# Designing a minibinder against an XRE family regulator

How can a small protein grip a surface where greasy side chains lie among charged ones? Covering hydrocarbon releases water, but covering a charge is costly unless a partner replaces that water. Our target, an XRE family transcriptional regulator from Bacteroidaceae, poses this problem for a 79-residue helical binder.

Target sequence: MIHIGQLIESELHRQERSVSWFAQKLCCERTNVYSIFKRKSIDTALLIRICQILHYDFFAVYSLKLEIKDQVATNPVQ

Starting binder: MIEELRRAYRKQLKASRKHITKREVRRARRVLKKVIKLVKRGDFRGALRLLKRAIQEAEGVVILIYVHLFPVIKRALAQ

This is the structural model for those sequences.
């Protein structure tokens, strides 16, 4: 099962961005960011905002996980 | 290409190390070695099939290691 909060935390660290920076971009408190990291699921509206902020397509990770074949070769690590 | 694969592996492992078990690291390293072997033979489609299977079987953040290897090979295949 994908733990979306851990994926987001990992990508934030890979990009060398701080929690404070991420909170500012999300227009939320740092405590809200730490809560996001602990969640196994989040709503798609929030995930789209996070994808846009990080320039990373988390939806592509889900697509590759599914048995449905990737019909369009998008950049899953864009 | 092989250097790019190793670089992607190391970078993602470093970024997510605290959430990946030693057993998962050993499995990921084994997968990377097999991918490199297939790439050296020019079997890019076989390498992608191996990675897709690893992605489908992965549980937890280790999946990102495999996900970040995928586009390296995909770009080479699209040439």
């Amino acid at each position: 099962m994908i733990h979306i909060g851990q994926l987001i935390e990992s990508e934030l660290h890979r990009q060398e961005r701080s929690v404070s920076w991420f909170a500012q971009k999300l227009c939320c408190e740092r405590t809200n960011v730490y809560s996001i990291f602990k969640r196994k699921s989040i709503d798609t509206a929030l995930l789209i905002r996070i994808c846009q902020i990080l320039h990373y397509d988390f939806f592509a990770v889900y697509s590759l996980k599914l048995e449905i074949k990737d019909q369009v070769a998008t950049n899953p690590v864009q | 290409m092989i250097e790019e694969l190793r670089r992607a592996y190391r970078k993602q492992l470093k970024a997510s190390r605290k959430h990946i078990t030693k057993r998962e690291v050993r499995r990921a390293r084994r997968v990377l070695k097999k991918v490199i072997k297939l790439v050296k033979r020019g079997d890019f489609r076989g390498a992608l099939r191996l990675l897709k299977r690893a992605i489908q079987e992965a549980e937890g953040v280790v999946i990102l290691i495999y996900v970040h290897l995928f586009p390296v090979i995909k770009r080479a295949l699209a040439q």

Every structure and outcome here is a computational prediction, with nothing measured. Each variant is built on the current lead, the best design so far, and compared with it. Replacements come in pairs, so their separate effects are uncertain. Residues belong to the binder unless assigned to the target.

## 1. Positions 64 and 67

Arginine goes in place of Leu64 and glycine in place of Val67, both in helix 4. Leu64 rests on target Leu7, and Val67 on target Val61 and Leu64.

Predicted affinity falls sharply, and no reliable bound arrangement emerges. Arginine probably brings charge onto a greasy patch, while glycine gives up packing and may loosen the helix.

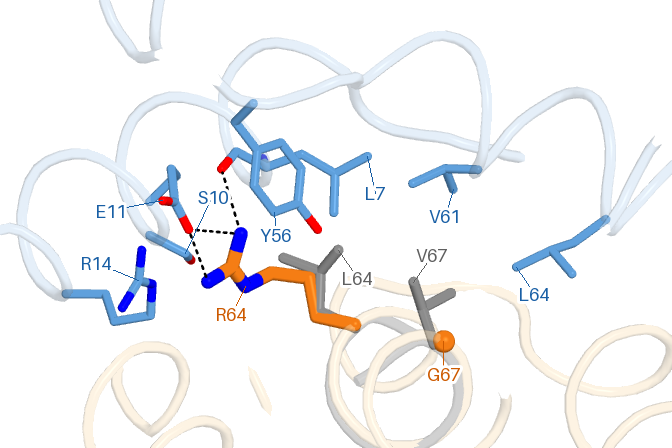
Arginine for Leu64 and glycine for Val67 near target Leu7, Val61 and Leu64, with old side chains gray, new ones orange and target residues blue. The close-ups each come from a single predicted structure, whose polar contacts are dashed; only those that persist from model to model count as bonds in the text.

## 2. Positions 64 and 68

Now take methionine in place of Leu64, beside target Leu7, and tyrosine in place of His68, which leans on target Arg14 and Tyr56 and hydrogen-bonds to the latter.

This is a poorer predicted binder. Met64 touches target Leu7 and Tyr56. Tyr68 hydrogen-bonds to target Glu11 and Arg14 but no longer to Tyr56. That lost bond, or methionine's flexibility, may outweigh the gains.

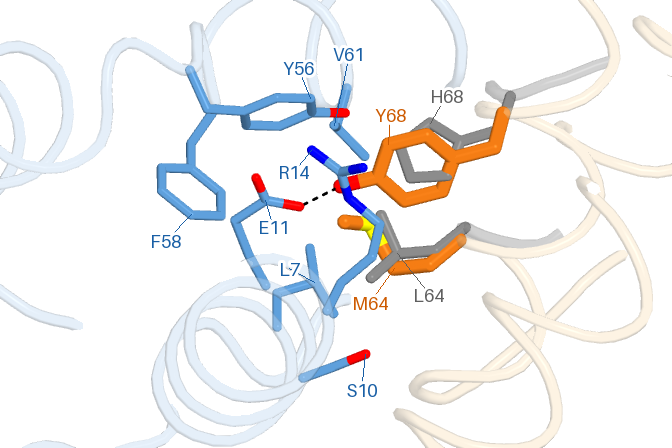
Methionine for Leu64 and tyrosine for His68 near target Leu7, Glu11, Arg14 and Tyr56.

## 3. Positions 58 and 67

This variant has valine in place of Ala58, a loop residue with a backbone hydrogen bond to target Lys65, and leucine in place of Val67, which meets target Val61 and Leu64.

It comes out behind in the prediction. The backbone bond survives, but Leu67 reaches only target Val61, and His68 loses its bond to target Tyr56. The longer leucine may seat helix 4 less well.

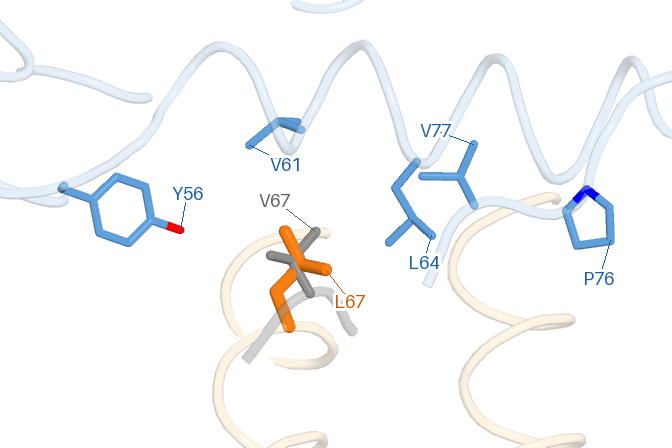
Leucine for Val67 near target Tyr56, Val61 and Leu64.

## 4. Positions 16 and 55

We put lysine in place of Ser16, which grazes target Ser10, and proline in place of Ile55, which lies against target Leu64 from helix 3.

The pair is computed to be strongly unfavorable, with no dependable model of the complex. Proline lacks an amide hydrogen and may distort the helix just before the backbone contacts with target Lys65.

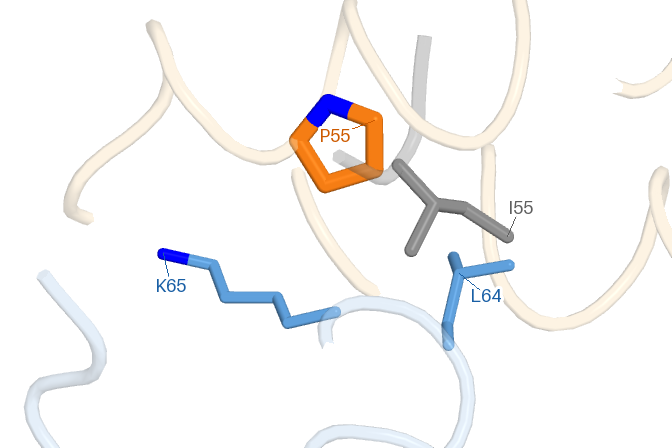
Proline for Ile55 near target Leu64 and Lys65.

## 5. Positions 55 and 56

Next comes valine in place of Ile55, against target Leu64, with tyrosine in place of Gln56, whose backbone bonds to target Lys65.

Predicted affinity is essentially unchanged, and the starting design remains the lead. Val55 touches target Leu64 and Ile68, Tyr56 touches target Ile68 and Lys69, and both make backbone bonds to target Lys65. Val67 loses target Leu64, so gains and losses may cancel.

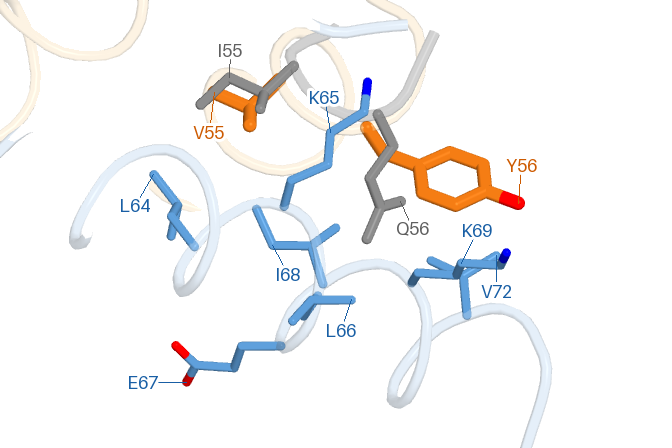
Valine for Ile55 and tyrosine for Gln56 near target Leu64, Lys65, Ile68 and Lys69.

## 6. Positions 59 and 63

Consider histidine in place of Glu59, a loop residue brushing target Met1, and tyrosine in place of Ile63, which contacts target Val61 and Lys65.

Predicted affinity falls, and the binder's placement becomes uncertain. Tyrosine may be too bulky for the space isoleucine fills.

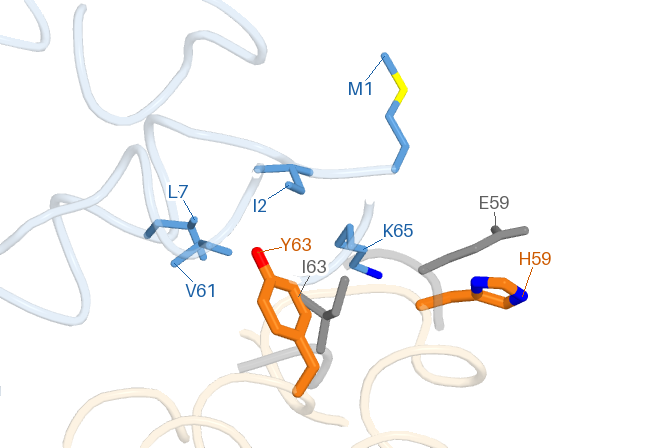
Histidine for Glu59 and tyrosine for Ile63 near target Met1, Val61 and Lys65.

## 7. Positions 11 and 61

Glutamate goes in place of Lys11, which lies against the like-charged target Arg14, and asparagine in place of Val61, which covers target Leu7.

The combination is computed to be unfavorable, although Glu11 forms a salt bridge with target Arg14. Asn61 trades target Leu7 for Gln6, and Gln12 loses its bond to target Ser10. An exposed salt bridge may not repay the lost nonpolar packing.

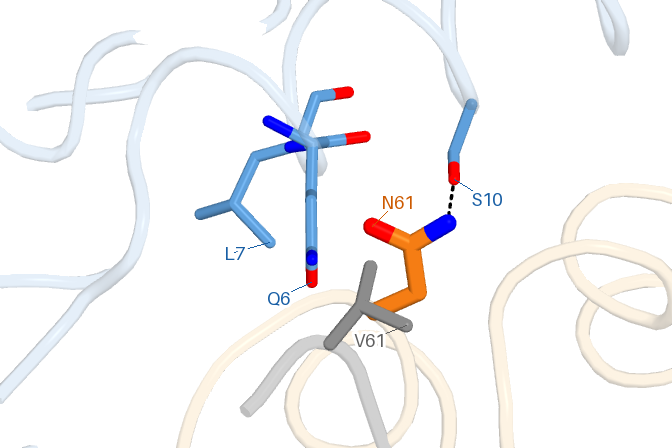
Asparagine for Val61 near target Gln6, Leu7 and Ser10.

## 8. Positions 63 and 71

Here we have lysine in place of Ile63, next to target Val61 and Lys65, and arginine in place of Pro71, which has no consistent target partner.

The variant comes out far behind in the prediction and cannot be placed with confidence. Lysine plausibly suits neither the nonpolar target valine nor the positive target lysine.

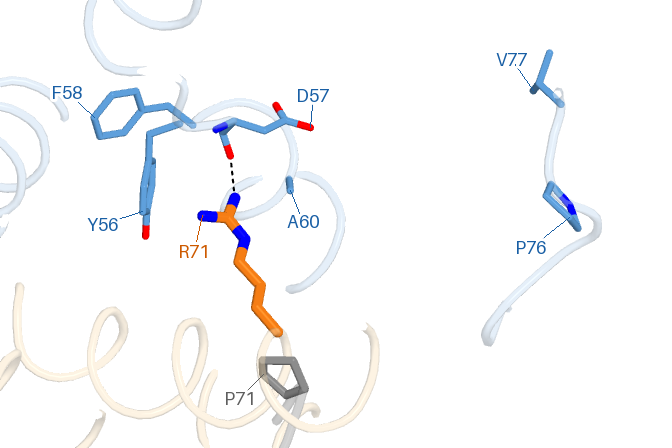
Arginine for Pro71 near target Tyr56, Asp57 and Ala60.

## 9. Positions 11 and 68

Take arginine in place of Lys11, beside target Arg14, and asparagine in place of His68, which touches target Arg14 and bonds to target Tyr56.

Predicted affinity rises substantially, making this the current lead. Arg11 hydrogen-bonds to the backbone of target Arg14 despite their like charges. Asn68 keeps the bond to target Tyr56 without pressing on Arg14. Either the added bond or the more compact side chain could be responsible.

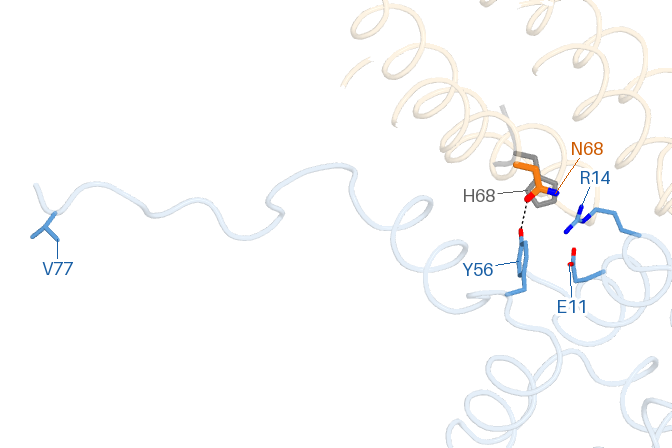
Asparagine for His68 near target Glu11, Arg14 and Tyr56.

## 10. Positions 19 and 52

We put tyrosine in place of His19, which touches target Gln6 and bonds to target Glu9. Leucine goes in place of Lys52, which lies on target Leu64 and forms a salt bridge with target Glu67.

The result is a better predicted binder, and both replacements carry forward. Tyr19 keeps histidine's contacts and also packs against target Glu9. Leu52 gives up the salt bridge but still covers target Leu64. Broader ring contact and a greasier partner for that leucine may both help.

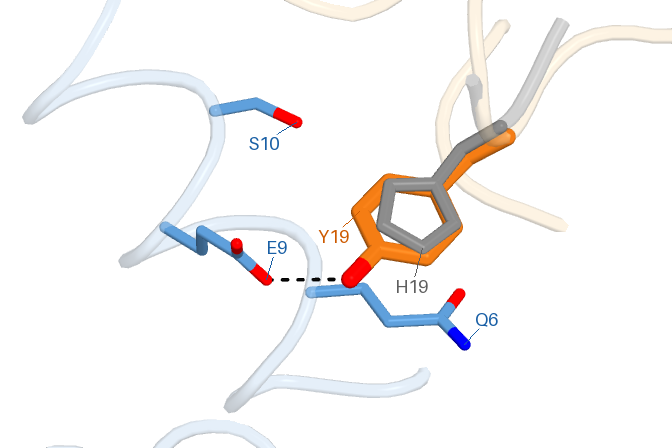
Tyrosine for His19 near target Gln6, Glu9 and Ser10.

## 11. Positions 52 and 64

This variant has arginine in place of Leu52, on target Leu64, and alanine in place of Leu64, which now spans target Leu7 and Tyr56.

It is computed to be unfavorable. Arg52 finds no lasting partner, and Ala64 hardly reaches target Leu7. Both replacements probably uncover hydrophobic surface.

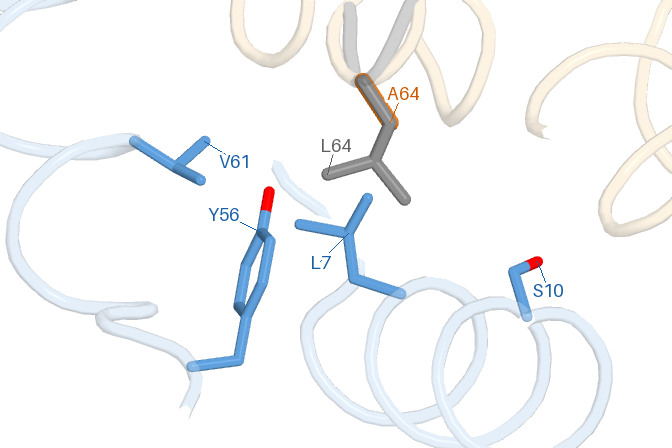
Alanine for Leu64 near target Leu7, Tyr56 and Val61.

## 12. Positions 59 and 68

Phenylalanine goes in place of Glu59, at the fringe of target Met1, and methionine in place of Asn68, which touches and hydrogen-bonds to target Tyr56.

Predicted affinity falls steeply, and the binder shifts on the target. Phe59 still only skims target Met1. Met68 moves onto target Arg14, and both it and Leu64 lose target Tyr56. As in variant 2, losing the hydrogen bond to this tyrosine may be costly.

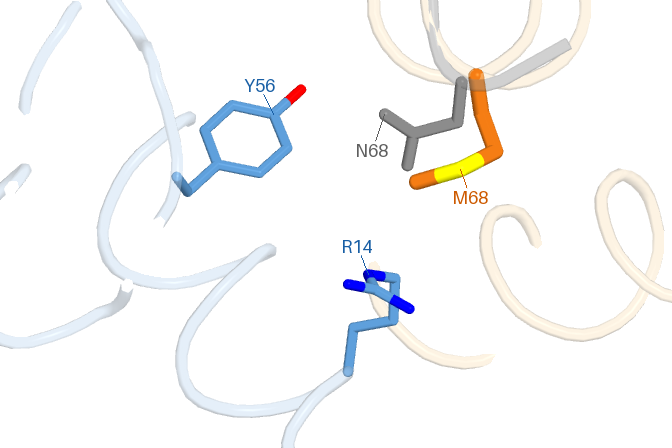
Methionine for Asn68 near target Arg14 and Tyr56.

## 13. Positions 50 and 67

Now try tyrosine in place of Leu50, which makes no regular target contact, and isoleucine in place of Val67, against target Val61 and Leu64.

The prediction puts this variant behind the current lead. Ile67 keeps both partners, Tyr50 finds none, and Ser16 gains a bond to target Ser10. These contacts do not explain the decline.

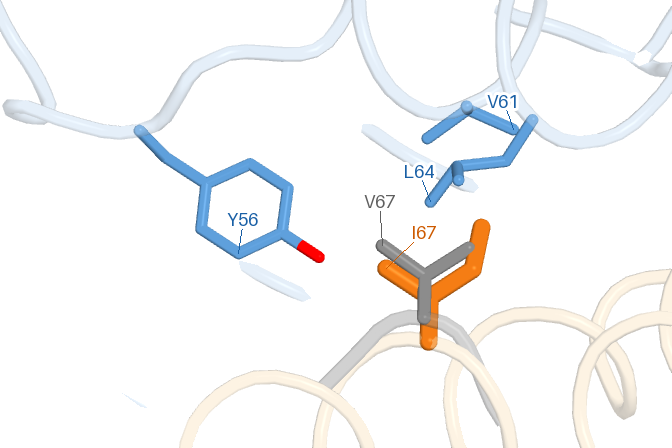
Isoleucine for Val67 near target Tyr56, Val61 and Leu64.

## 14. Positions 11 and 56

We put aspartate in place of Arg11, which bonds to the backbone of target Arg14, and valine in place of Gln56, whose own backbone bonds to target Lys65.

Predicted affinity holds about level, and the lead stays. Asp11 makes only glancing contact with target Arg14, while Val56 retains the backbone bond, which needs no particular side chain. Arg11 thus seems dispensable, though a new bond from Ser16 to target Ser10 may compensate.

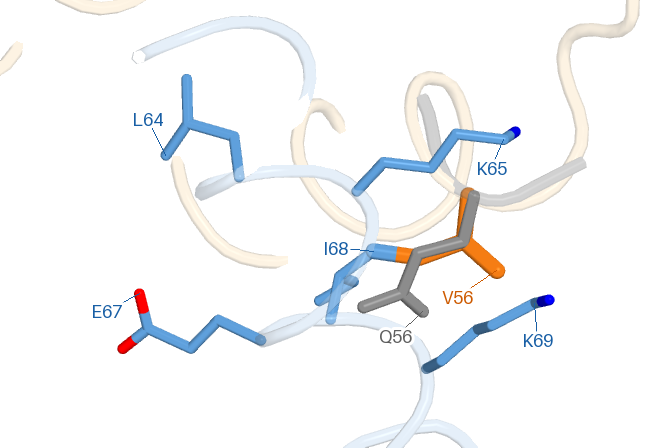
Valine for Gln56 near target Leu64, Lys65 and Glu67.

## 15. Positions 70 and 71

Consider tyrosine in place of Phe70, which rests on target Leu64, and glutamine in place of Pro71, which lacks a steady partner.

The pair is computed to be favorable and enters the current lead. Tyr70 preserves the ring contact, and Gln71 lightly touches target Ala60 and Leu64. The contacts explain little, but removing proline may steady helix 4.

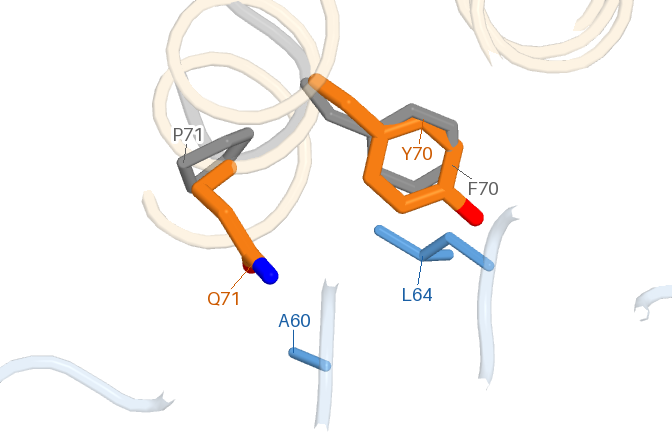
Tyrosine for Phe70 and glutamine for Pro71 near target Ala60 and Leu64.

## 16. Positions 19 and 64

Leucine goes in place of Tyr19, which meets target Gln6 and bonds to target Glu9, and glutamate in place of Leu64, on target Leu7 and Tyr56.

This is a much poorer predicted binder. Leu19 keeps only target Gln6, and Lys18 loses its salt bridge to target Glu9. Glu64 bonds to target Ser10 but sits against target Leu7 and near target Glu11. Charge burial, repulsion and the lost bonds probably add up.

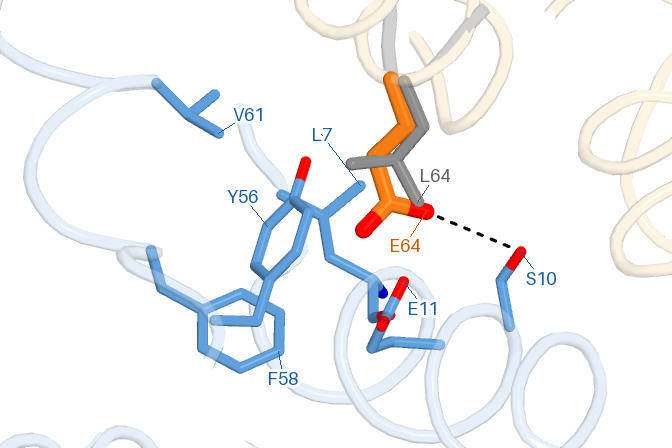
Glutamate for Leu64 near target Leu7, Ser10, Glu11 and Tyr56.

## 17. Positions 18 and 55

Take tyrosine in place of Lys18, the salt-bridge partner of target Glu9, and asparagine in place of Ile55, which contacts target Leu64 and Lys65.

Predicted affinity falls. Tyr18 has no stable contact, Asn55 keeps target Lys65 but leaves target Leu64, and Gln56 loses its backbone bond to target Lys65. Giving up both a charge pair and nonpolar packing is the likely cost.

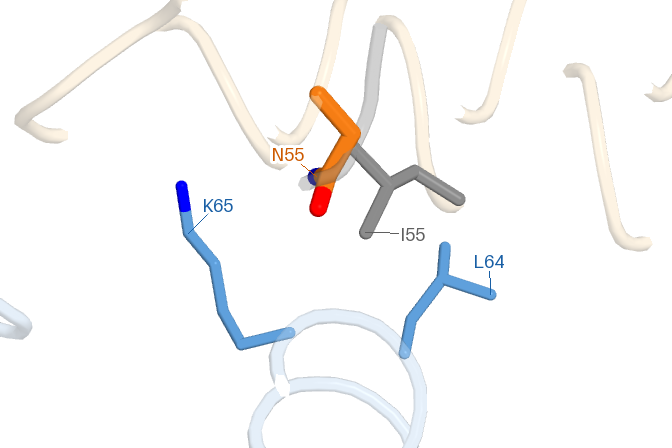
Asparagine for Ile55 near target Leu64 and Lys65.

## What this target wants

The best design is variant 15, a far better predicted binder than the start, with a confidently modelled interface. It carries Arg11, Tyr19, Leu52, Asn68, Tyr70 and Gln71.

Final binder: MIEELRRAYRRQLKASRKYITKREVRRARRVLKKVIKLVKRGDFRGALRLLLRAIQEAEGVVILIYVNLYQVIKRALAQ

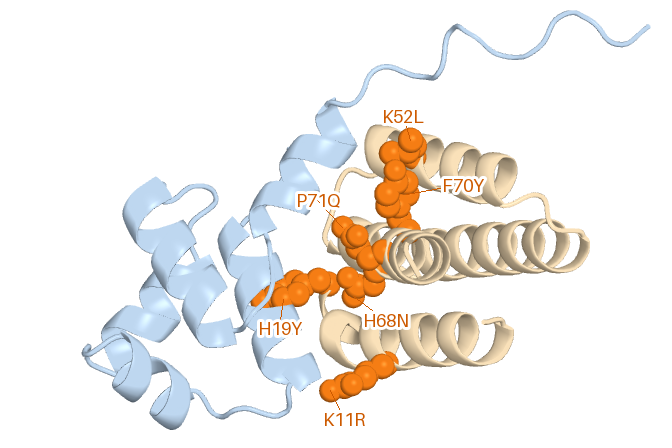
The final complex, with the target pale blue, the binder pale orange and side chains that differ from the start as orange spheres.

The predictions favor a closely fitted hydrophobic center. Binder Val61 and Leu64 cover target Leu7, Ile63 and Val67 cover target Val61, and Leu52, Ile55, Val67 and Tyr70 surround target Leu64. Shape seems to matter, since even conservative replacements at 64 and 67 appear in poorer predicted binders, although valine is tolerated at 55.

Around this center, the predictions favor a compact hydrogen-bonding side chain at 68 for target Tyr56, and a positive charge at 18 and a hydrogen-bonding ring at 19 for target Glu9. Positions 55, 56 and 58 hold target Lys65 through backbone bonds, while the side chains at 11 and 56 appear permissive.

They disfavor charge at 63 or 64, polar or undersized replacements in the center, proline at 55, and methionine or tyrosine at 68. An added salt bridge or hydrogen bond does not, by itself, promise higher predicted affinity.